# Designing a minibinder for a bacterial DUF4242 protein

Let's begin with a glutamate. It sits on a helix of our target, a bacterial DUF4242 domain-containing protein, placing a negative charge beside a patch of hydrophobic side chains and glycine-bearing loops.

Here is the target: MPRYIIERDLVGAGALSGAELQAIARKSCEVLDGLGPKVQWQESFVTDDKIYCVYIAPDEASIRRHGELGGFPVTRVAQVKNVIGPTTAESAAA

And here is our starting minibinder, 89 residues long: SVREKVERYERKYRVGDNVPPAFYKPILIGVMRELASLGVEEYRRLGREAFAAVLEGARKRLSPEEYEEARRSAAAELRKLIREHAAAQ

Predicted starting complex, target first:
């Protein structure tokens, strides 16, 4: 099942407190409970002015529906085609 | 105007039916960044106007309990931003 990275523009996201982030996360989980098991939130990275979310989902439409139901902005959705890291450089494949 | 700036951030963040109460703090932060070049007195004055406008939008959309949460969060942030701005002058 495809993996997606979602960009959510939110100026000042880095100023959200732990309690505020917990409340946002609970809302996300409630929405996901209603959508069923095919939409899986993996993790989110909160920066100064943007939240980057990693999801496994069948399509982009289900990701946008989650955002609509939870009130989460969806600025951009990108399907992950490959993942690389330091071990990729060391793979001898032979 | 400050009100127009608040409305622009509300649209940018798709503030509407289901937005979490915590997202009203980012709206305030966004507006206050646009005011950052002002002197201490004007920043404080317009910051209070921005806060009132953010809360006006929150009151239209949130339940009473959610509204109070948003108000507390934004009020604390406004105080922090005013303090930091003054210290940076």
């Amino acid at each position: 099942m495809p993996r997606y990275i979602i960009e959510r523009d939110l100026v000042g996201a880095g100023a959200l407190s732990g309690a505020e982030l917990q409340a946002i996360a609970r809302k996300s989980c409630e929405v996901l409970d209603g959508l069923g098991p095919k939409v899986q939130w993996q993790e989110s990275f909160v920066t100064d002015d943007k939240i980057y979310c990693v999801y496994i989902a069948p399509d982009e439409a289900s990701i946008r529906r989650h955002g609509e139901l939870g009130g989460f902005p969806v600025t951009r959705v990108a399907q992950v085609k490959n993942v690389i890291g330091p071990t990729t450089a060391e793979s001898a494949a032979a | 105007s400050v009100r127009e700036k608040v409305e622009r951030y509300e649209r940018k963040y798709r503030v509407g039916d289901n937005v979490p109460p915590a997202f009203y703090k980012p709206i305030l932060i966004g507006v206050m960044r646009e005011l950052a070049s002002l002197g201490v007195e004007e920043y404080r004055r317009l910051g209070r106007e921005a806060f009132a406008a953010v809360l006006e939008g929150a009151r239209k959309r949130l339940s009473p309990e959610e509204y109070e949460e948003a108000r507390r969060s934004a009020a604390a942030e406004l105080r922090k931003l005013i303090r930091e701005h003054a210290a940076a002058q």

That glutamate is target E20, and the binder meets it with K25 and S73. Every structure and binding effect we discuss is predicted by computer, with none measured at the bench. Each step makes substitutions in the best design so far, the incumbent.

## 1. Positions 13 and 25

Under Y to K at position 13 and K to W at position 25, predicted affinity moves sharply downward. Originally, binder Y13 lies against target D9, L10 and V11, while binder K25 touches target L16, hydrogen-bonds to the A15 backbone and pairs with E20. The variant cannot be placed reliably, and we cannot apportion the blame.

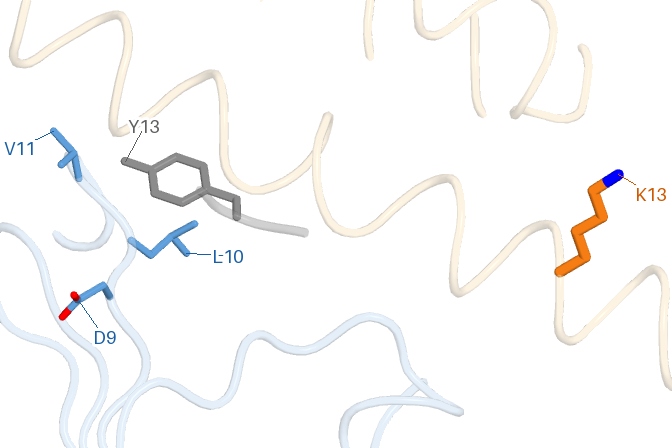
Y to K at position 13, laid onto the earlier pose, with the old side chain gray, the new orange, and target D9, L10 and V11 blue. In every panel, a dashed line is a polar contact in that particular model; the text counts only contacts that most of the models share.

## 2. Positions 25 and 73

K to A at position 25 and S to Y at position 73, against the incumbent: predicted binding favors the incumbent. Alanine gives up the salt bridge to target E20. Tyrosine, on helix 4, touches target E20 and A23 but loses serine's hydrogen bond. Packing seems a poor replacement for these polar partners.

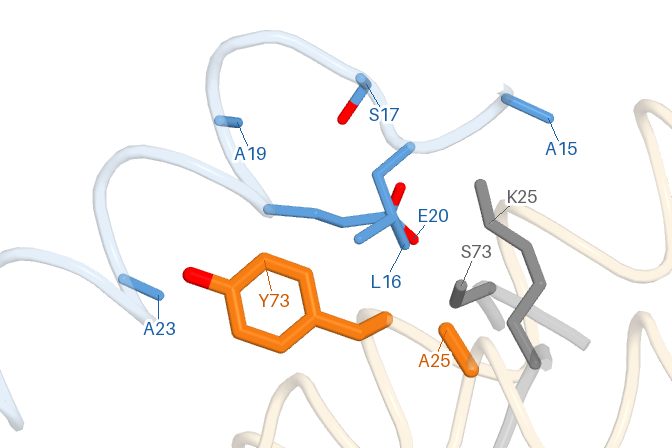
K to A at position 25 and S to Y at position 73, near target L16, E20 and A23.

## 3. Position 25

With K to R at position 25, modelled affinity decreases. Arginine keeps the salt bridge and backbone hydrogen bond but leaves target L16. Binder P26 also loses target L10, and binder S73 its hydrogen bond. Charge alone is apparently not enough.

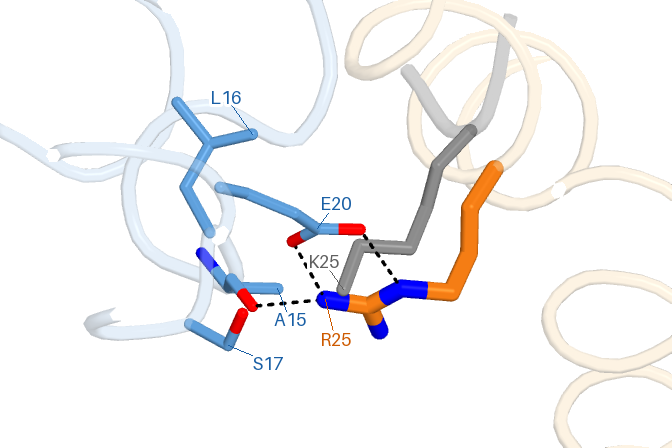
K to R at position 25, near target A15, L16 and E20.

## 4. Positions 9 and 73

Under Y to F at position 9 and S to D at position 73, computed affinity falls steeply, leaving no dependable binding arrangement. Binder Y9 only grazes target V11, whereas binder S73 hydrogen-bonds to target E20. Aspartate might repel that glutamate, though this pair cannot establish it.

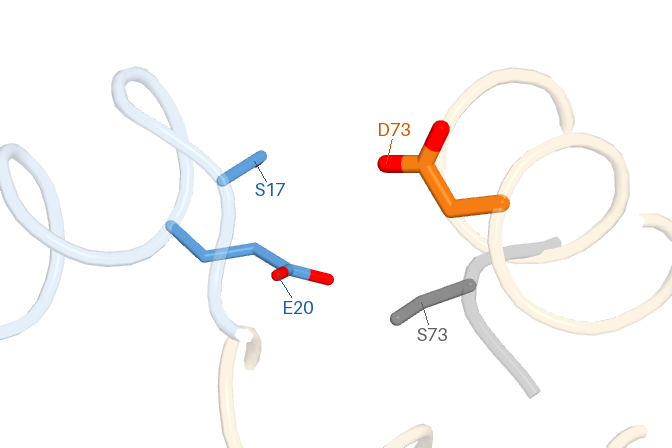
S to D at position 73, near target S17 and E20.

## 5. Position 25

Set Y in place of K at position 25, and the predicted binding advantage goes heavily to the incumbent. There is no trustworthy pose to inspect. Presumably a bulky, neutral ring cannot replace a flexible, positive side chain beside target E20.

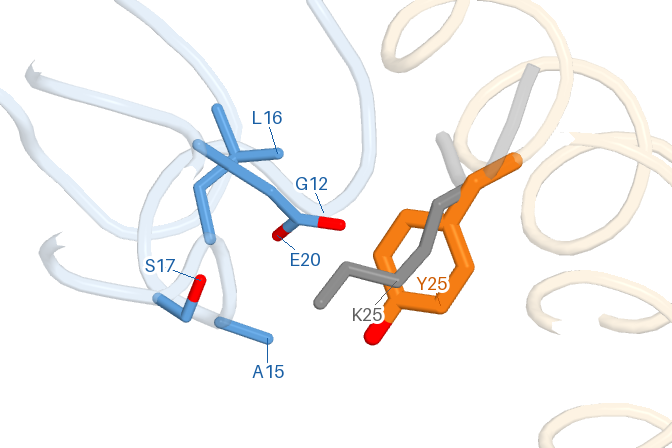
K to Y at position 25, near target A15, L16 and E20.

## 6. Position 26

With P to L at position 26, expected affinity increases, and we have a new incumbent. Leucine, on helix 2, keeps proline's contacts with target L10 and L16 and adds G12. Glycine leaves its backbone accessible, and the longer hydrophobic side chain probably fills that space better.

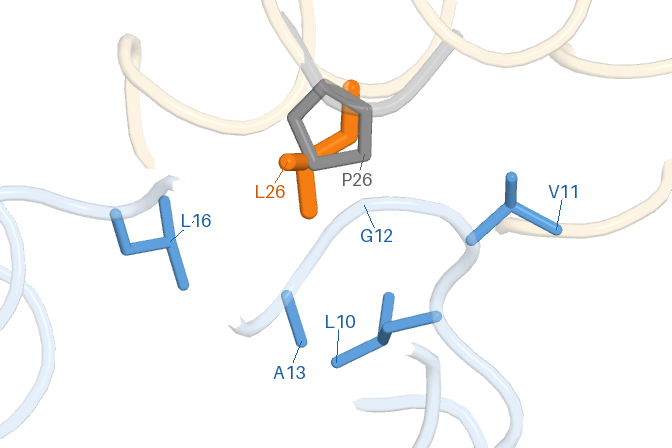
P to L at position 26, near target L10, G12 and L16.

## 7. Positions 23 and 26

Under F to L at position 23 and L to N at position 26, predicted affinity drops a long way, and no convincing complex emerges. In the incumbent, F23 nestles among target L10, I24 and P73, with binder L26 alongside. Shrinking one and making the other polar plausibly undermines this hydrophobic cluster.

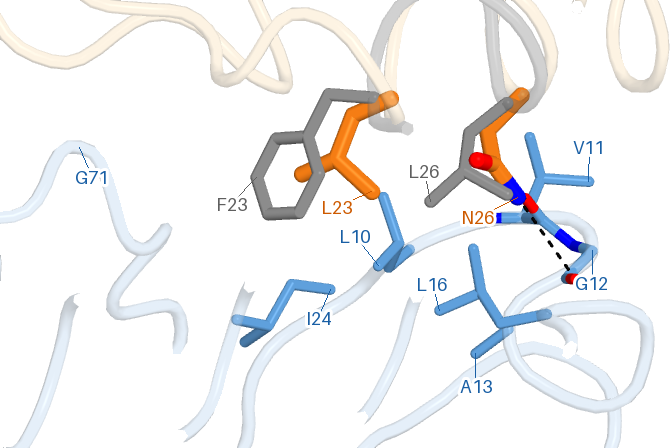
F to L at position 23 and L to N at position 26, near target L10, L16 and I24.

## 8. Positions 19 and 20

V to M at position 19 and P to E at position 20, against the incumbent: a large predicted binding advantage to the variant, which takes over. Methionine, like valine, only brushes the target. Where proline touches target I24, the binder's new glutamate also reaches F72, forms a salt bridge with K27 and makes a backbone-to-backbone hydrogen bond with G71.

Replacing proline frees a backbone NH, which may allow that bond. Nearby in the loop, binder V15 gains target G67, E68 and G71. The contacts point toward position 20, but the credit belongs to the pair.

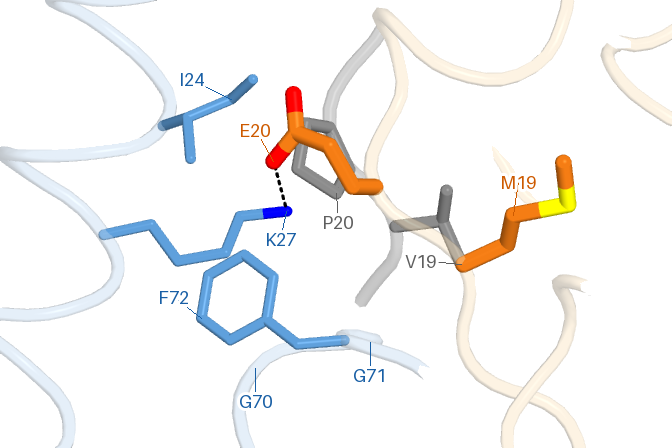
V to M at position 19 and P to E at position 20, near target K27, G71 and F72.

## 9. Position 87

With A to R at position 87, computed affinity decreases. Neither side chain, out on helix 4, holds a lasting contact with the target. Packing elsewhere shows both gains and losses, so the contacts offer no clear explanation.

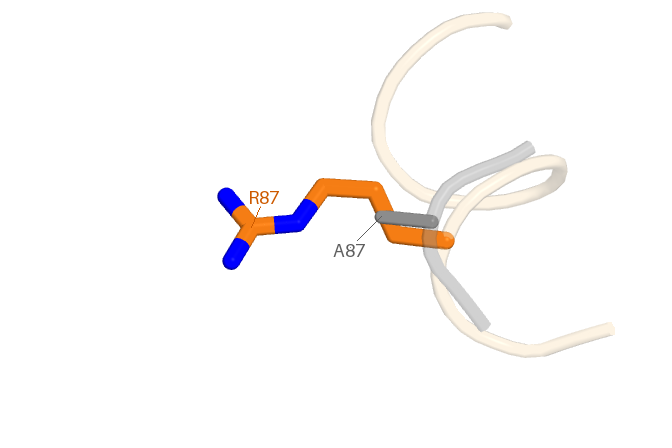
A to R at position 87, with no target residue close enough to draw.

## 10. Positions 20 and 26

Under E to L at position 20 and L to V at position 26, modelled affinity moves downward. Binder L20 still touches target K27 and G71, but the salt bridge and backbone hydrogen bond disappear. The shorter valine misses target G12 and A13. Either loss could matter.

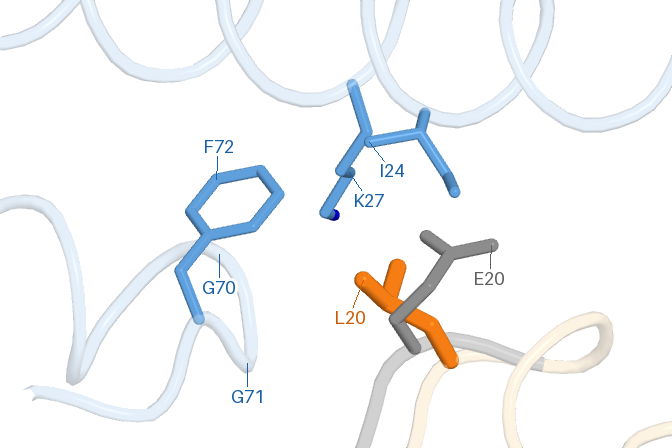
E to L at position 20, near target I24, K27, G71 and F72.

## 11. Positions 13 and 23

Y to R at position 13 and F to R at position 23: the incumbent is far ahead in predicted binding. Binder R13 retains tyrosine's hydrogen bond to the target V11 backbone but loses L10. Binder R23 holds none of phenylalanine's contacts, and the pose shifts. Charged side chains probably suit this hydrophobic surface poorly.

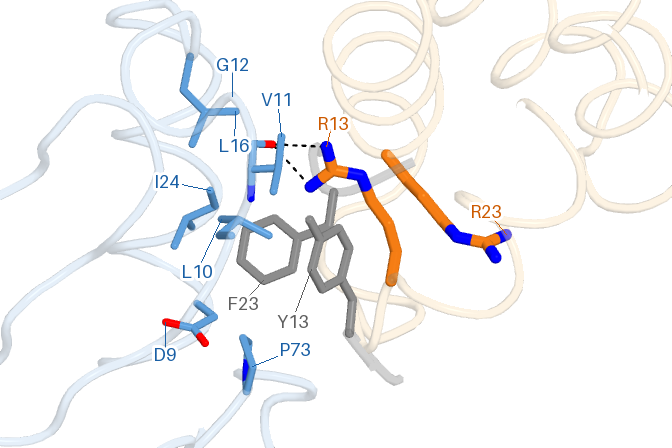
Y to R at position 13 and F to R at position 23, near target L10, V11, I24 and P73.

## 12. Positions 18 and 20

With N to H at position 18 and E to D at position 20, expected affinity decreases. Histidine loses asparagine's hydrogen bonds to the backbone of target E68 and L69. Aspartate keeps only target I24, perhaps because it is too short to reach K27. A new salt bridge between binder K12 and target D9 does not make up the difference.

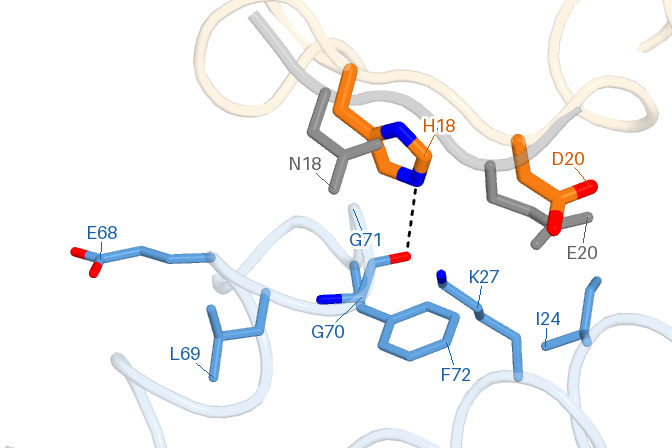
N to H at position 18 and E to D at position 20, near target K27, E68, L69 and G71.

## 13. Positions 13 and 22

Under Y to R at position 13 and A to Y at position 22, predicted affinity falls sharply. Binder Y22 extends alanine's contact with target E20 to L16 and I24. But arginine again misses target L10, and binder V15 loses target G67, E68 and F72. Added contact in one place may come at a cost elsewhere.

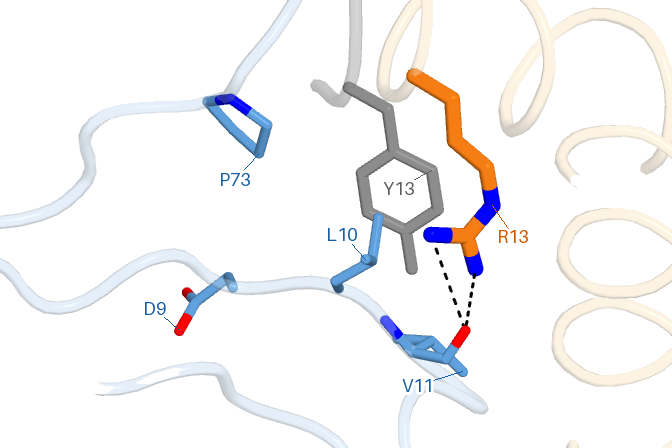
Y to R at position 13, near target D9, L10, V11 and P73.

## 14. Position 26

L to P at position 26, against the incumbent: computed binding favors the incumbent. Restoring proline keeps target L10 and L16 but gives up G12 and A13, supporting our reading of leucine's reach. Binder E20 also loses its salt bridge to target K27.

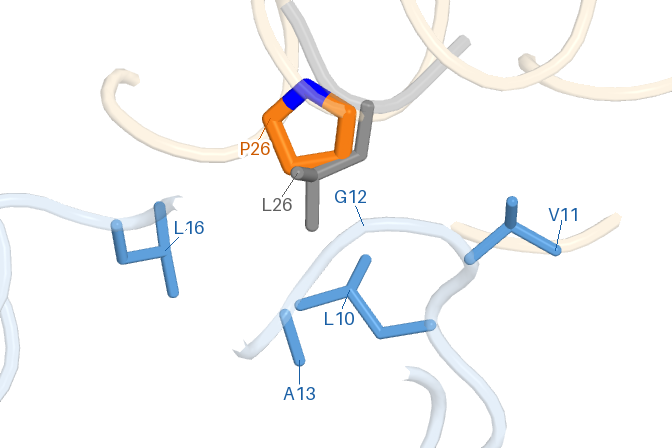
L to P at position 26, near target L10, G12, A13 and L16.

## 15. Positions 22 and 69

With A to N at position 22 and E to R at position 69, modelled affinity increases, and both substitutions carry forward. Asparagine keeps target E20 and adds I24. Position 69 has no persistent target contact before or after, though its charge reversal could act indirectly, so we cannot credit either alone. Notice that binder E20 loses its salt bridge to target K27 here too, suggesting that the bridge is dispensable.

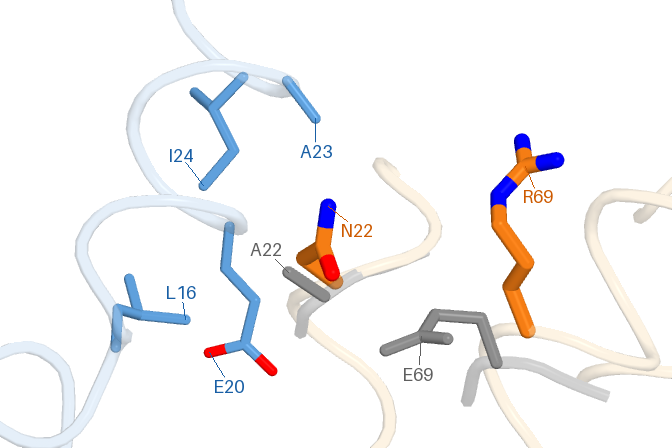
A to N at position 22 and E to R at position 69, near target E20, A23 and I24.

## 16. Positions 25 and 33

Under K to D at position 25 and R to Q at position 33, predicted affinity plunges, and the binder's placement becomes uncertain. The incumbent's K25 and R33 form salt bridges with target E20 and D49, respectively. Reversing one charge and removing the other likely destroys both.

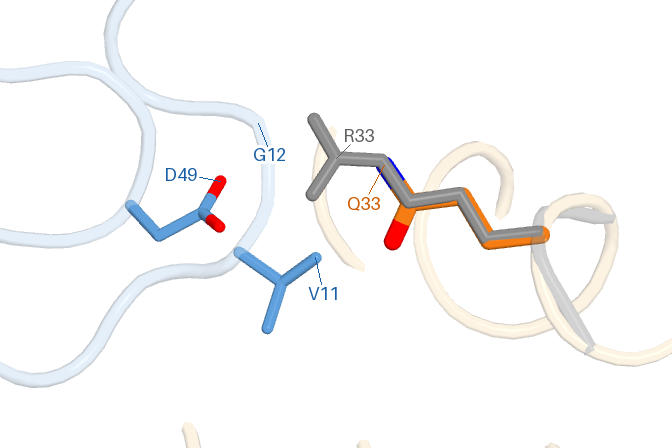
R to Q at position 33, laid onto the earlier pose, near target V11, G12 and D49.

## What this target wants

The best design comes from step 15, with predicted binding far better than at the start. It carries M19, E20, N22, L26 and R69.

Here is its sequence: SVREKVERYERKYRVGDNMEPNFYKLILIGVMRELASLGVEEYRRLGREAFAAVLEGARKRLSPEEYERARRSAAAELRKLIREHAAAQ

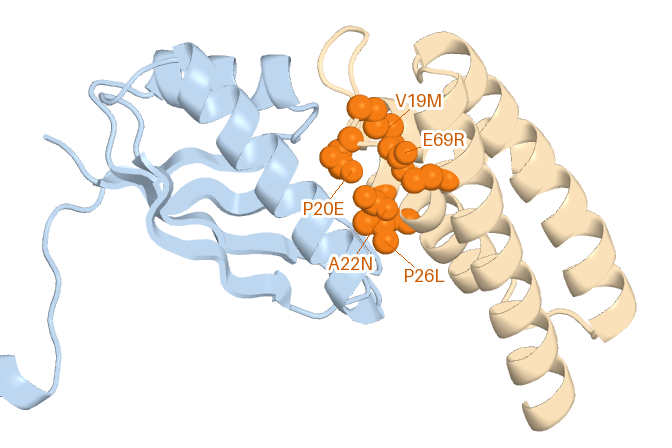
The final complex, target pale blue and binder pale orange, with side chains that differ from the start as orange spheres.

The predictions favor a hydrophobic center around target L10: aromatic rings at binder positions 13 and 23, and a leucine at 26 that reaches target G12 and A13. In the binder's loop, they favor V15 for packing, with N18 and E20 hydrogen-bonding to the target's backbone. The best design also rests N22 against target I24.

Around that center, they favor partners for the target's acids: binder K25 and S73 for target E20, and binder R33 for target D49. Lysine at 25 and leucine at 26 have the cleanest support, since the other preferences rest on paired substitutions or contacts alone. The predictions argue against proline at 26, charged or polar replacements in the hydrophobic center, and acids or bulky rings at 25 and 73, facing the glutamate where we began.